# Mutating a minibinder against a phosphoribosyltransferase

The target is a phosphoribosyltransferase from an Actinomycetota bacterium, and the binder is a 63-residue miniprotein.

Target sequence: MIHRFKDRNEAGELLANHLKDRFDSKDTVVVAIPRGGLAVALPIAKELNAPVQVIVVRKLRAPEQPELAIGALSSGGFIYLNEHLIKSLHVSEDELAKIKEKESEELLRREKLLNAVGERLEVKEKNVLLVDDGIATGATIEVAIRALKAARPRSISIAVPIASLRSVERLHRYADHIFALQTPVSMEAIGDFYESFPQLSDEQALRLLEQGLERINVTYNS

Starting binder sequence: MKKLPVLVEFDTKDKEEIEKRSEKIAKSFEPFFKKVYGLKNVKVEVEKDEDGFVFIDFEEVED

Structure prediction before any mutation:
């Protein structure tokens, strides 16, 4: 029997209640993976009285095995390289340079869109709570964690409403804590655990980010 | 000034091999950061943590 969340907002509210009193808002930053992760992150950031930021991540894919990530570029200028994969897959310096340039162009395009509204990703010495609407394989979360680690946060924790058990077991190697309301043994798609799971537009994501920033201003000015 | 961090994961803990390969990576990133981020003069700093990750920091300097 699948227990389904009504939507991302309900899932975020339930997760926020689970996280209540676990984080000091002074040192905690809620970092959302767009676009769906923002909808989950807003109730959490409100409950924790913590700022919300967005991480955009571009995978550096292996040329002949594009399902494998040999690195990542993220908003904020954070970069991760998996040098042993680059070596073992025989990725040349010229190939890597071309991949970095191509992915940086797309990253900067997306970052420019988000920077019209949001603050730059800044996590040094913060307790990062990385939020998404679910984890199926964990591939995106893994590269996001490594990109964030480049910025030297104090800690990195993961909070999602739903994560496959296999992903949780694997991600413990990379995160200080993992918070998931449901951990099914297997899952085909994250959306199977939501009654309403619409694809969010860039406009909707920007509006959500604006809501998070308004709450931050009220918190610090009061 | 601006500090652009690169995190590298190696399959070895051999300090000499890490230093050699990190220097090669740093050289490859200098033109990338100049082209993509417009940095002029960069100072490169390499730091190894205890988990086998290597931080290569590119910092813009005035001379």
């Amino acid at each position: 029997m699948i227990h389904r969340f009504k939507d991302r907002n309900e899932a975020g509210e339930l997760l926020a209640n689970h996280l209540k009193d676990r984080f000091d808002s002074k040192d905690t930053v809620v970092v959302a993976i767009p676009r769906g992760g923002l909808a989950v992150a807003l109730p959490i950031a409100k409950e924790l009285n913590a700022p919300v930021q967005v991480i955009v991540v571009r995978k550096l894919r292996a040329p002949e095995q594009p399902e494998l990530a040999i690195g990542a570029l993220s908003s904020g200028g954070f970069i991760y390289l998996n040098e042993h994969l680059i070596k073992s897959l025989h990725v040349s310096e010229d190939e890597l340079a071309k991949i970095k340039e191509k992915e940086s162009e797309e990253l900067l395009r997306r970052e420019k869109l988000l920077n019209a509204v949001g603050e730059r990703l800044e996590v040094k010495e913060k307790n990062v709570l990385l939020v998404d609407d679910g984890i199926a394989t964990g591939a995106t979360i893994e590269v996001a964690i490594r990109a964030l680690k480049a910025a030297r946060p104090r800690s990195i924790s993961i909070a999602v409403p739903i994560a496959s058990l296999r992903s949780v077991e694997r991600l413990h190697r990379y995160a200080d804590h993992i918070f998931a309301l449901q951990t099914p043994v297997s899952m085909e798609a994250i959306g199977d655990f939501y009654e309403s799971f619409p694809q969010l537009s860039d406009e909707q994501a920007l509006r959500l980010l604006e809501q998070g920033l308004e709450r931050i201003n009220v918190t610090y000015n009061s | 000034m601006k500090k652009l961090p690169v995190l590298v994961e190696f399959d070895t803990k051999d300090k000499e091999e890490i230093e050699k390969r990190s220097e090669k990576i740093a050289k490859s990133f200098e033109p990338f950061f100049k082209k993509v981020y417009g940095l002029k003069n960069v100072k490169v700093e390499v730091e190894k943590d205890e988990d086998g990750f290597v931080f290569i920091d590119f910092e813009e300097v005035e001379d």

The site centres on a target strand running from Gly77 to Asn82. Around it lie helical residues, including Glu83, His84, Lys100, Arg146, Lys149 and Ala150, and Arg152 in a loop. The binder pairs its first strand with the target strand, while its first helix and the rest of its sheet cover the surface on either side.

All structures and effects here come from computation, not experiment. Each mutant is built from and compared with the reference, meaning the best design so far, which at first is the starting binder.

## Phe33→Leu

Swapped into the reference, Phe33→Leu greatly impairs predicted binding. Phe33 projects from the binder's first helix onto target Ile79, and the mutant cannot be placed on the target with confidence. Leucine is also hydrophobic, so the size or flat shape of the ring probably matters, either against Ile79 or within the binder's own core.

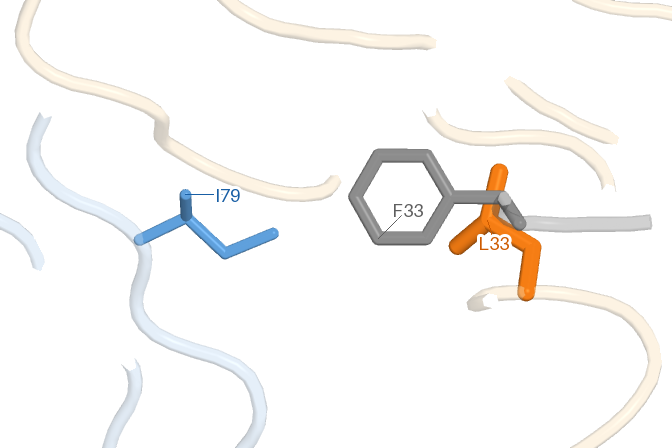
Phe33→Leu beside target Ile79, with the old side chain in gray, the new one in orange and target residues in blue. Only one of the repeated predictions is pictured each time, with dashes for its possible hydrogen bonds; the text goes by what most predictions agree on, which may be fewer bonds.

## Glu9→Met

For Glu9→Met, the model reports severely impaired binding. Glu9, on the binder's first strand, pairs its backbone with target Leu81, Glu83 and His84. Its side chain lies against target Tyr80, hydrogen-bonds to it and forms a salt bridge with target Arg146. Methionine has similar reach but no carboxylate, which may be why no reliable complex emerges.

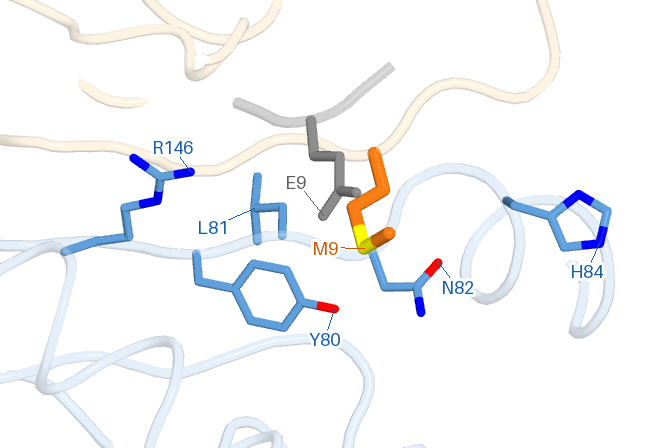
Glu9→Met with target Tyr80, Leu81, Asn82, His84 and Arg146.

## Leu7→Ala

Between Leu7→Ala and the reference, predicted binding favors the reference by a wide margin. Binder Leu7 makes backbone hydrogen bonds with target Ile79 and Leu81, and its side chain nestles among target Tyr80, Arg146, Lys149 and Ala150. The mutant has no dependable pose. Alanine can make the same backbone bonds, so the likelier problem is the space its methyl group leaves unfilled.

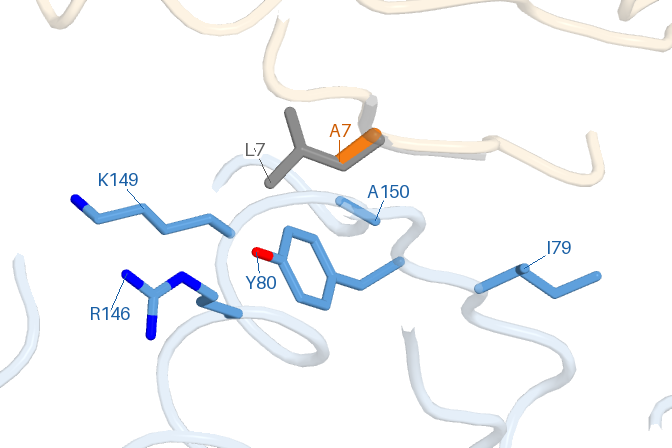
Leu7→Ala with target Ile79, Tyr80, Arg146, Lys149 and Ala150.

## Phe10→Tyr

According to the model, Phe10→Tyr probably boosts affinity. In the loop after the binder's first strand, either ring rests against target Glu83. A hydroxyl may suit this polar setting, but no new hydrogen bond to the target appears, and binder Lys35 loses its packing against target Glu101. The contacts therefore leave the gain unexplained. This mutant becomes the reference.

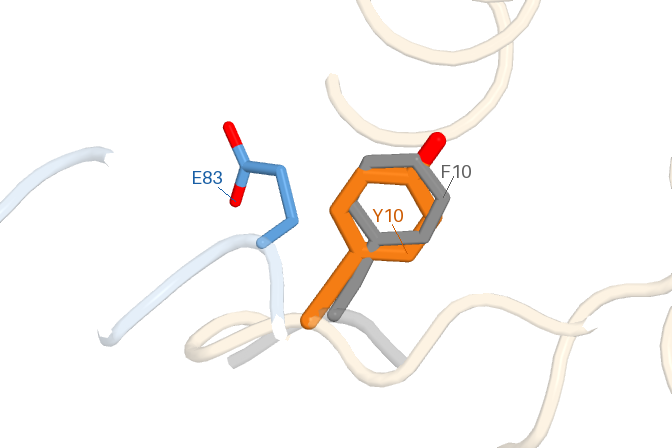
Phe10→Tyr beside target Glu83.

## Leu7→Phe and Phe55→Tyr

Predicted binding by the Leu7→Phe, Phe55→Tyr mutant falls far behind the reference, and its placement is uncertain. Binder Leu7 and Phe55, the latter on the third strand, both normally touch target Ala150, with Phe55 also meeting target Arg152. Enlarging both side chains could crowd this shared patch, although their effects cannot be separated.

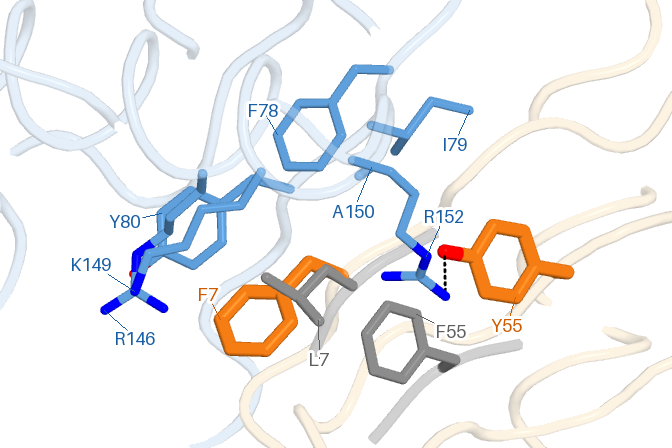
Leu7→Phe and Phe55→Tyr with target Phe78, Ile79, Tyr80, Arg146, Lys149, Ala150 and Arg152.

## Tyr10→Phe and Ser28→Asp

The computed effect of Tyr10→Phe with Ser28→Asp is a steep drop in binding, with no trustworthy pose. The first mutation restores the starting ring beside target Glu83, so this is simply the starting binder with Asp28. Since that binder docks, suspicion falls on the aspartate. Ser28, in the first helix, only grazes target Lys100. A negative charge might seem welcome there, but aspartate is a poor helix former and may be costly to bury.

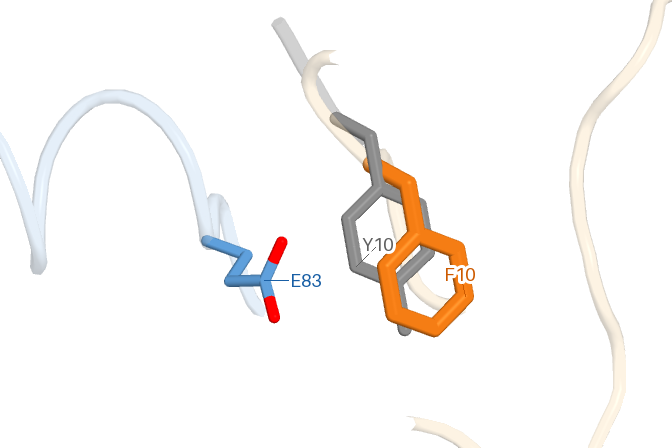
Tyr10→Phe beside target Glu83.

## Leu7→Lys and Glu9→Leu

Introducing Leu7→Lys and Glu9→Leu sharply weakens predicted binding, and the model settles on no convincing complex. Lysine puts a positive charge where the binder's leucine sat beside target Arg146 and Lys149. Leucine at position 9 removes the carboxylate that engaged target Tyr80 and Arg146. Either mismatch could be responsible.

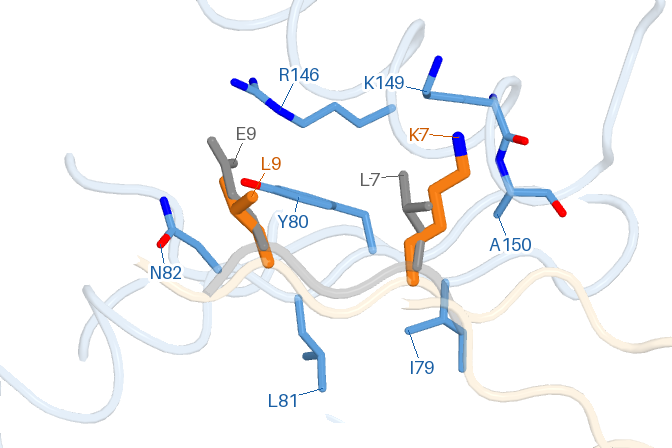
Leu7→Lys and Glu9→Leu, laid onto the earlier design's pose, with target Ile79, Tyr80, Leu81, Asn82, Arg146, Lys149 and Ala150.

## Leu7→Gln and Tyr37→Asp

For Leu7→Gln with Tyr37→Asp, the model returns much poorer binding and no secure pose. Glutamine brings a polar amide into the space filled by binder Leu7. Aspartate replaces a ring in the binder's first helix that lies against target Gly77. Both remove nonpolar surface from the interface, a plausible cause that cannot be assigned to one alone.

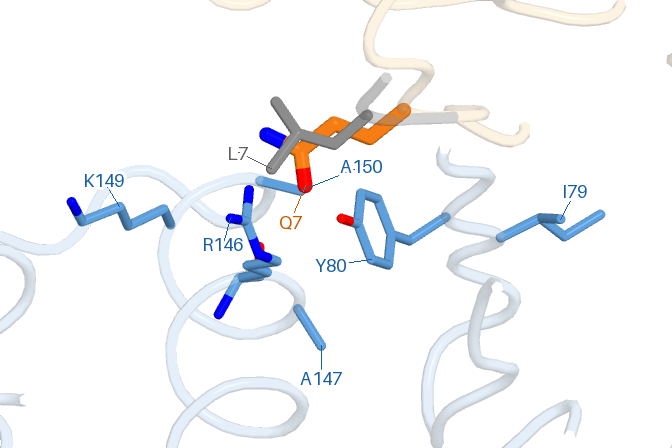
Leu7→Gln with target Ile79, Tyr80, Arg146, Ala147, Lys149 and Ala150.

## Phe55→Thr

Set against Phe55→Thr, the reference holds the advantage in predicted binding. The binder's phenylalanine covers target Ala150 and Arg152, whereas threonine only brushes Arg152. Binder Leu7 and Phe53 also lose their packing against target Lys149. Threonine suits a strand, but seems too small to keep this side of the interface closed.

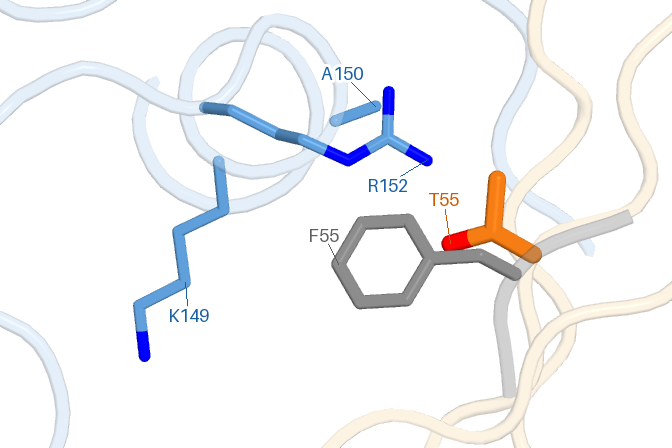
Phe55→Thr with target Lys149, Ala150 and Arg152.

## Leu4→His and Glu9→Thr

The model suggests that Leu4→His with Glu9→Thr lowers affinity drastically, leaving the binding position unresolved. Binder Leu4, early in the first strand, has only slight contact with target Gly76 and Gly77. Threonine at position 9 is short and uncharged, so it cannot reproduce the salt bridge to target Arg146. This echoes the methionine mutant, though histidine may contribute too.

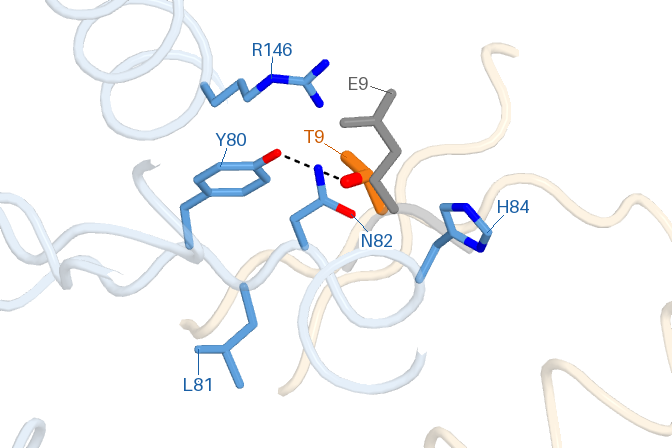
Glu9→Thr with target Tyr80, Leu81, Asn82, His84 and Arg146.

## Asp11→Gly

Predicted binding by the Asp11→Gly mutant resembles that of the reference. Asp11, in the binder's loop, leans on target His84 but sits near the like charge of target Glu83. Glycine removes that charge and hardly reaches either residue. Elsewhere, binder Arg21 gains packing with target Lys87, while binder Val8 and Phe32 lose contact with target Leu81 and Ile79, respectively. Gains and losses may cancel, and the reference is unchanged.

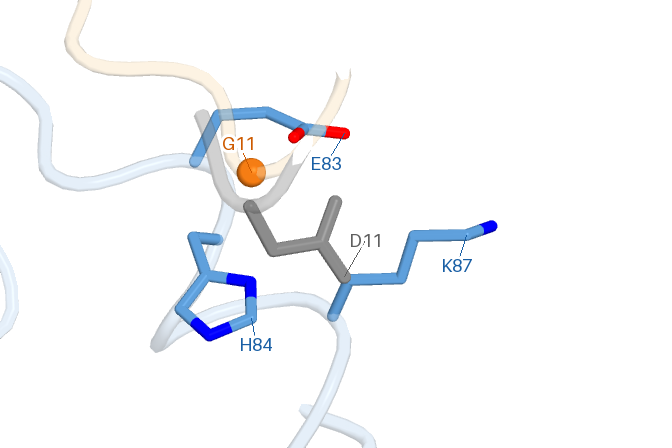
Asp11→Gly with target Glu83, His84 and Lys87.

## Asp11→Ala

The effect of Asp11→Ala is reduced binding in the model. Alanine also removes the charge near target Glu83, keeps the contact with target His84 and brings binder Arg21 against target Lys87. These contacts do not account for the decline. One possibility is that the loop prefers a backbone shape that glycine and aspartate adopt more easily than alanine.

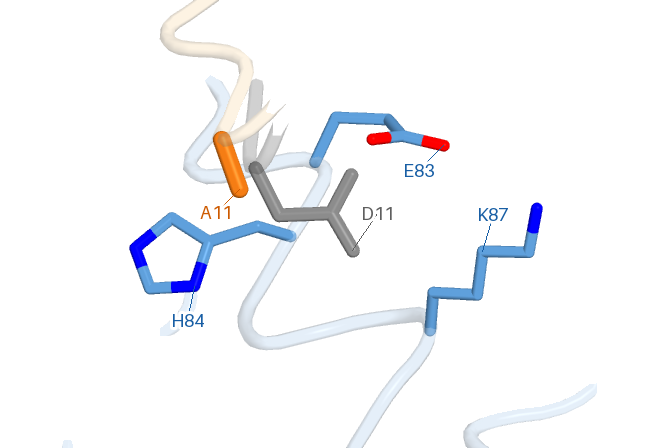
Asp11→Ala with target Glu83, His84 and Lys87.

## Glu9→Asn and Ile25→Val

Placed in the reference, Glu9→Asn and Ile25→Val badly impair predicted binding, and no clear pose results. Asparagine can form hydrogen bonds, but lacks the reach and charge that glutamate offers target Tyr80 and Arg146. Valine shortens a side chain on the binder's first helix that touches target Leu81. The mutant thus trims contacts on both faces of the target strand, and either loss could matter.

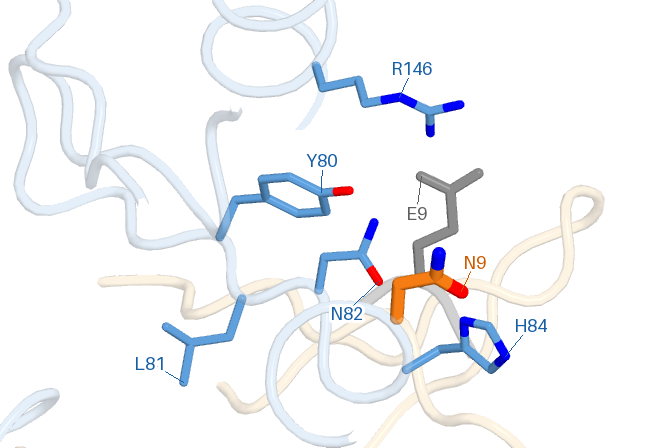
Glu9→Asn with target Tyr80, Leu81, Asn82, His84 and Arg146.

## Pro5→Gln and Asp11→Gly

For Pro5→Gln with Asp11→Gly, the model reports improved binding. Proline, in the binder's first strand, has no backbone NH to donate. Glutamine keeps the packing against target Phe78 and Ala150 and the backbone bond to target Ile79, and adds a backbone bond to target Gly77. Binder Leu4 now settles against Gly77, though binder Leu7 loses packing with target Tyr80, as do binder Phe32 and Phe33 with Ile79.

Gly11 again only skims target Glu83 and His84. Because it made little difference alone in the same reference, the gain probably comes from Gln5 extending the strand pairing. Both mutations carry forward into the new reference.

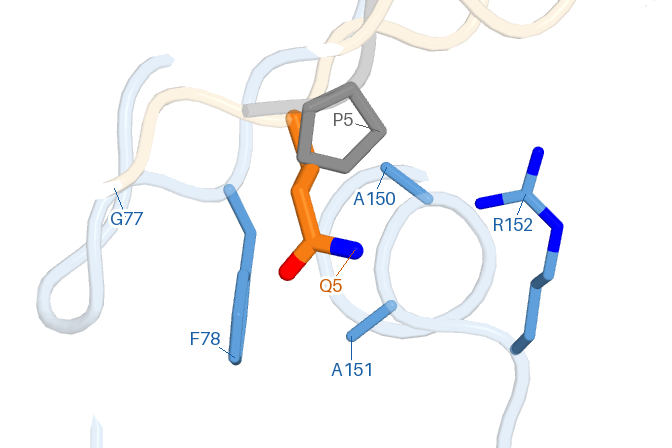
Pro5→Gln with target Gly77, Phe78, Ala150, Ala151 and Arg152.

## Leu4→Glu and Phe29→Trp

Comparing Leu4→Glu plus Phe29→Trp with the reference, predicted binding strongly favors the reference. Binder Glu4 trades leucine's packing on target Gly77 and Ile79 for a salt bridge with target Arg120. In the binder's first helix, Trp29 keeps phenylalanine's contacts with target Ile79, Leu81 and Lys100 and also reaches target Leu73. New contacts need not mean a better fit: lost nonpolar cover or strain from the larger ring may outweigh them.

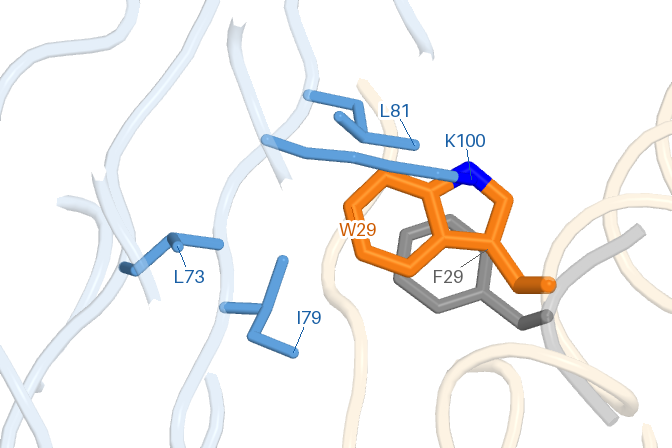
Phe29→Trp with target Leu73, Ile79, Leu81 and Lys100.

## Leu7→Gln and Tyr10→Phe

According to the model, Leu7→Gln with Tyr10→Phe probably lowers affinity a great deal. Binder Gln7 keeps its backbone bonds to target Ile79 and Leu81, but lies against target Tyr80 instead of Lys149 and Ala150. Binder Phe55 also comes away from target Ala150 and Arg152. Phe10 still meets target Glu83, though it undoes an earlier gain. Both mutations may contribute, and intact strand pairing appears insufficient to compensate.

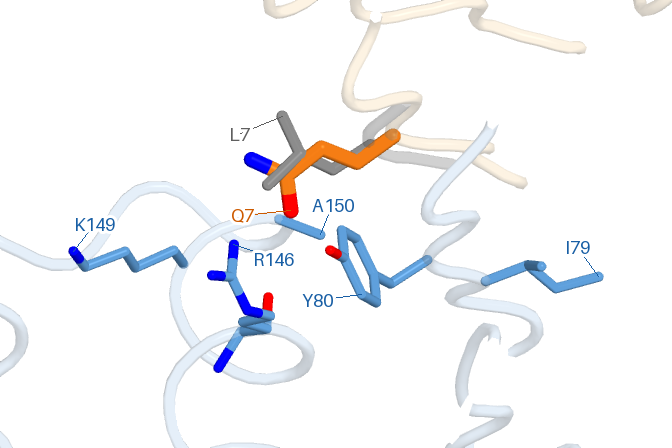
Leu7→Gln with target Ile79, Tyr80, Arg146, Lys149 and Ala150.

## Pro31→Glu and Asp63→Asn

Predicted binding by the Pro31→Glu, Asp63→Asn mutant surpasses that of the reference. Neither binder position holds a lasting contact with the target, before or after, so the interface offers no direct explanation. Replacing proline may steady the first helix, which carries Phe29, Phe32 and Phe33, but the change at the binder's C-terminus could also play a part. This mutant becomes the reference.

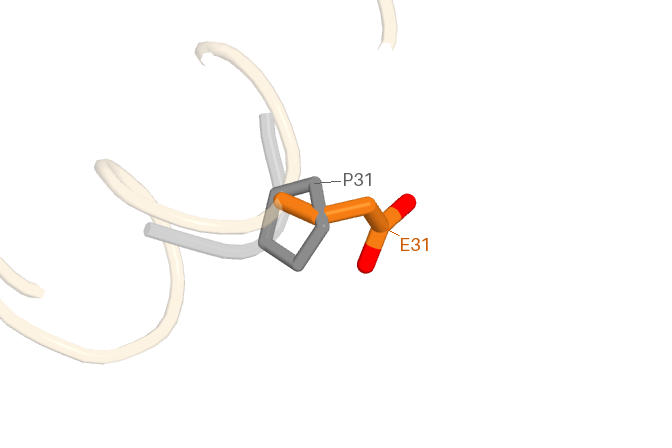
Pro31→Glu, with no target residue close enough to be drawn.

## Glu9→Ala and Phe55→Val

The computed effect of Glu9→Ala with Phe55→Val is a large loss of binding. Binder Ala9 retains the backbone pairing and still touches target Tyr80, but loses the hydrogen bond to it and the salt bridge with target Arg146. Val55 no longer holds target Ala150 or Arg152. Binder Leu7 also leaves target Lys149, and binder Asp57 loses its salt bridge with Arg152. Both positions were sensitive to single mutations, so both probably contribute.

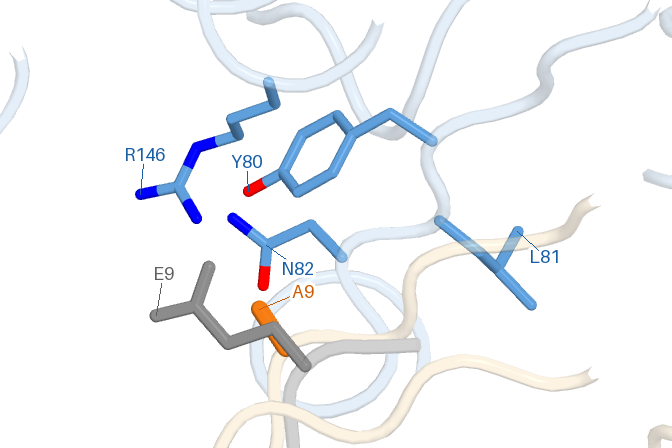
Glu9→Ala with target Tyr80, Leu81, Asn82 and Arg146.

## The final design

The best design carries Pro5→Gln, Phe10→Tyr, Asp11→Gly, Pro31→Glu and Asp63→Asn. It is predicted to bind far better than the starting binder, and its interface is modelled with confidence.

Final binder sequence: MKKLQVLVEYGTKDKEEIEKRSEKIAKSFEEFFKKVYGLKNVKVEVEKDEDGFVFIDFEEVEN

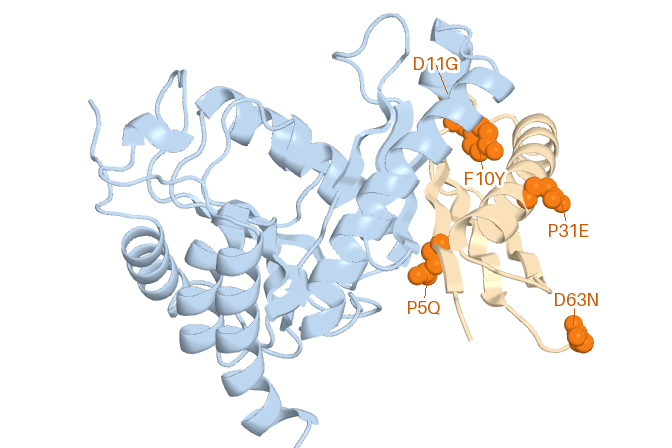
The whole final complex, with the target in pale blue, the binder in pale orange and the side chains that differ from the start as orange spheres.

## What this target wants from a binder

The predictions favor a binder strand that pairs with the target backbone from Gly77 through His84, with a free backbone NH at binder position 5. On that strand, they favor leucine at position 7, against target Lys149 and Ala150, and glutamate at position 9, engaging target Tyr80 and Arg146. Every mutant altering either position fares much worse, although most carry a second mutation.

Around the strand, the predictions favor keeping binder Phe33 against target Ile79 and binder Phe55 against target Ala150 and Arg152. Binder Phe29 covers target Ile79 and Leu81, and binder Glu47 and Asp57 pair with Arg152, but none of these is tested alone. In the binder's loop, tyrosine is preferred at position 10, and glycine or aspartate over alanine at position 11. A first helix without Pro31 may also help.

The changes to avoid, on these predictions, are shrinking the nonpolar side chains at binder positions 7, 33 and 55, making position 7 polar or charged, and removing the carboxylate at position 9. Extra bulk at positions 7 and 29 and aspartate at positions 28 and 37 also look unpromising, though each appears only alongside another mutation.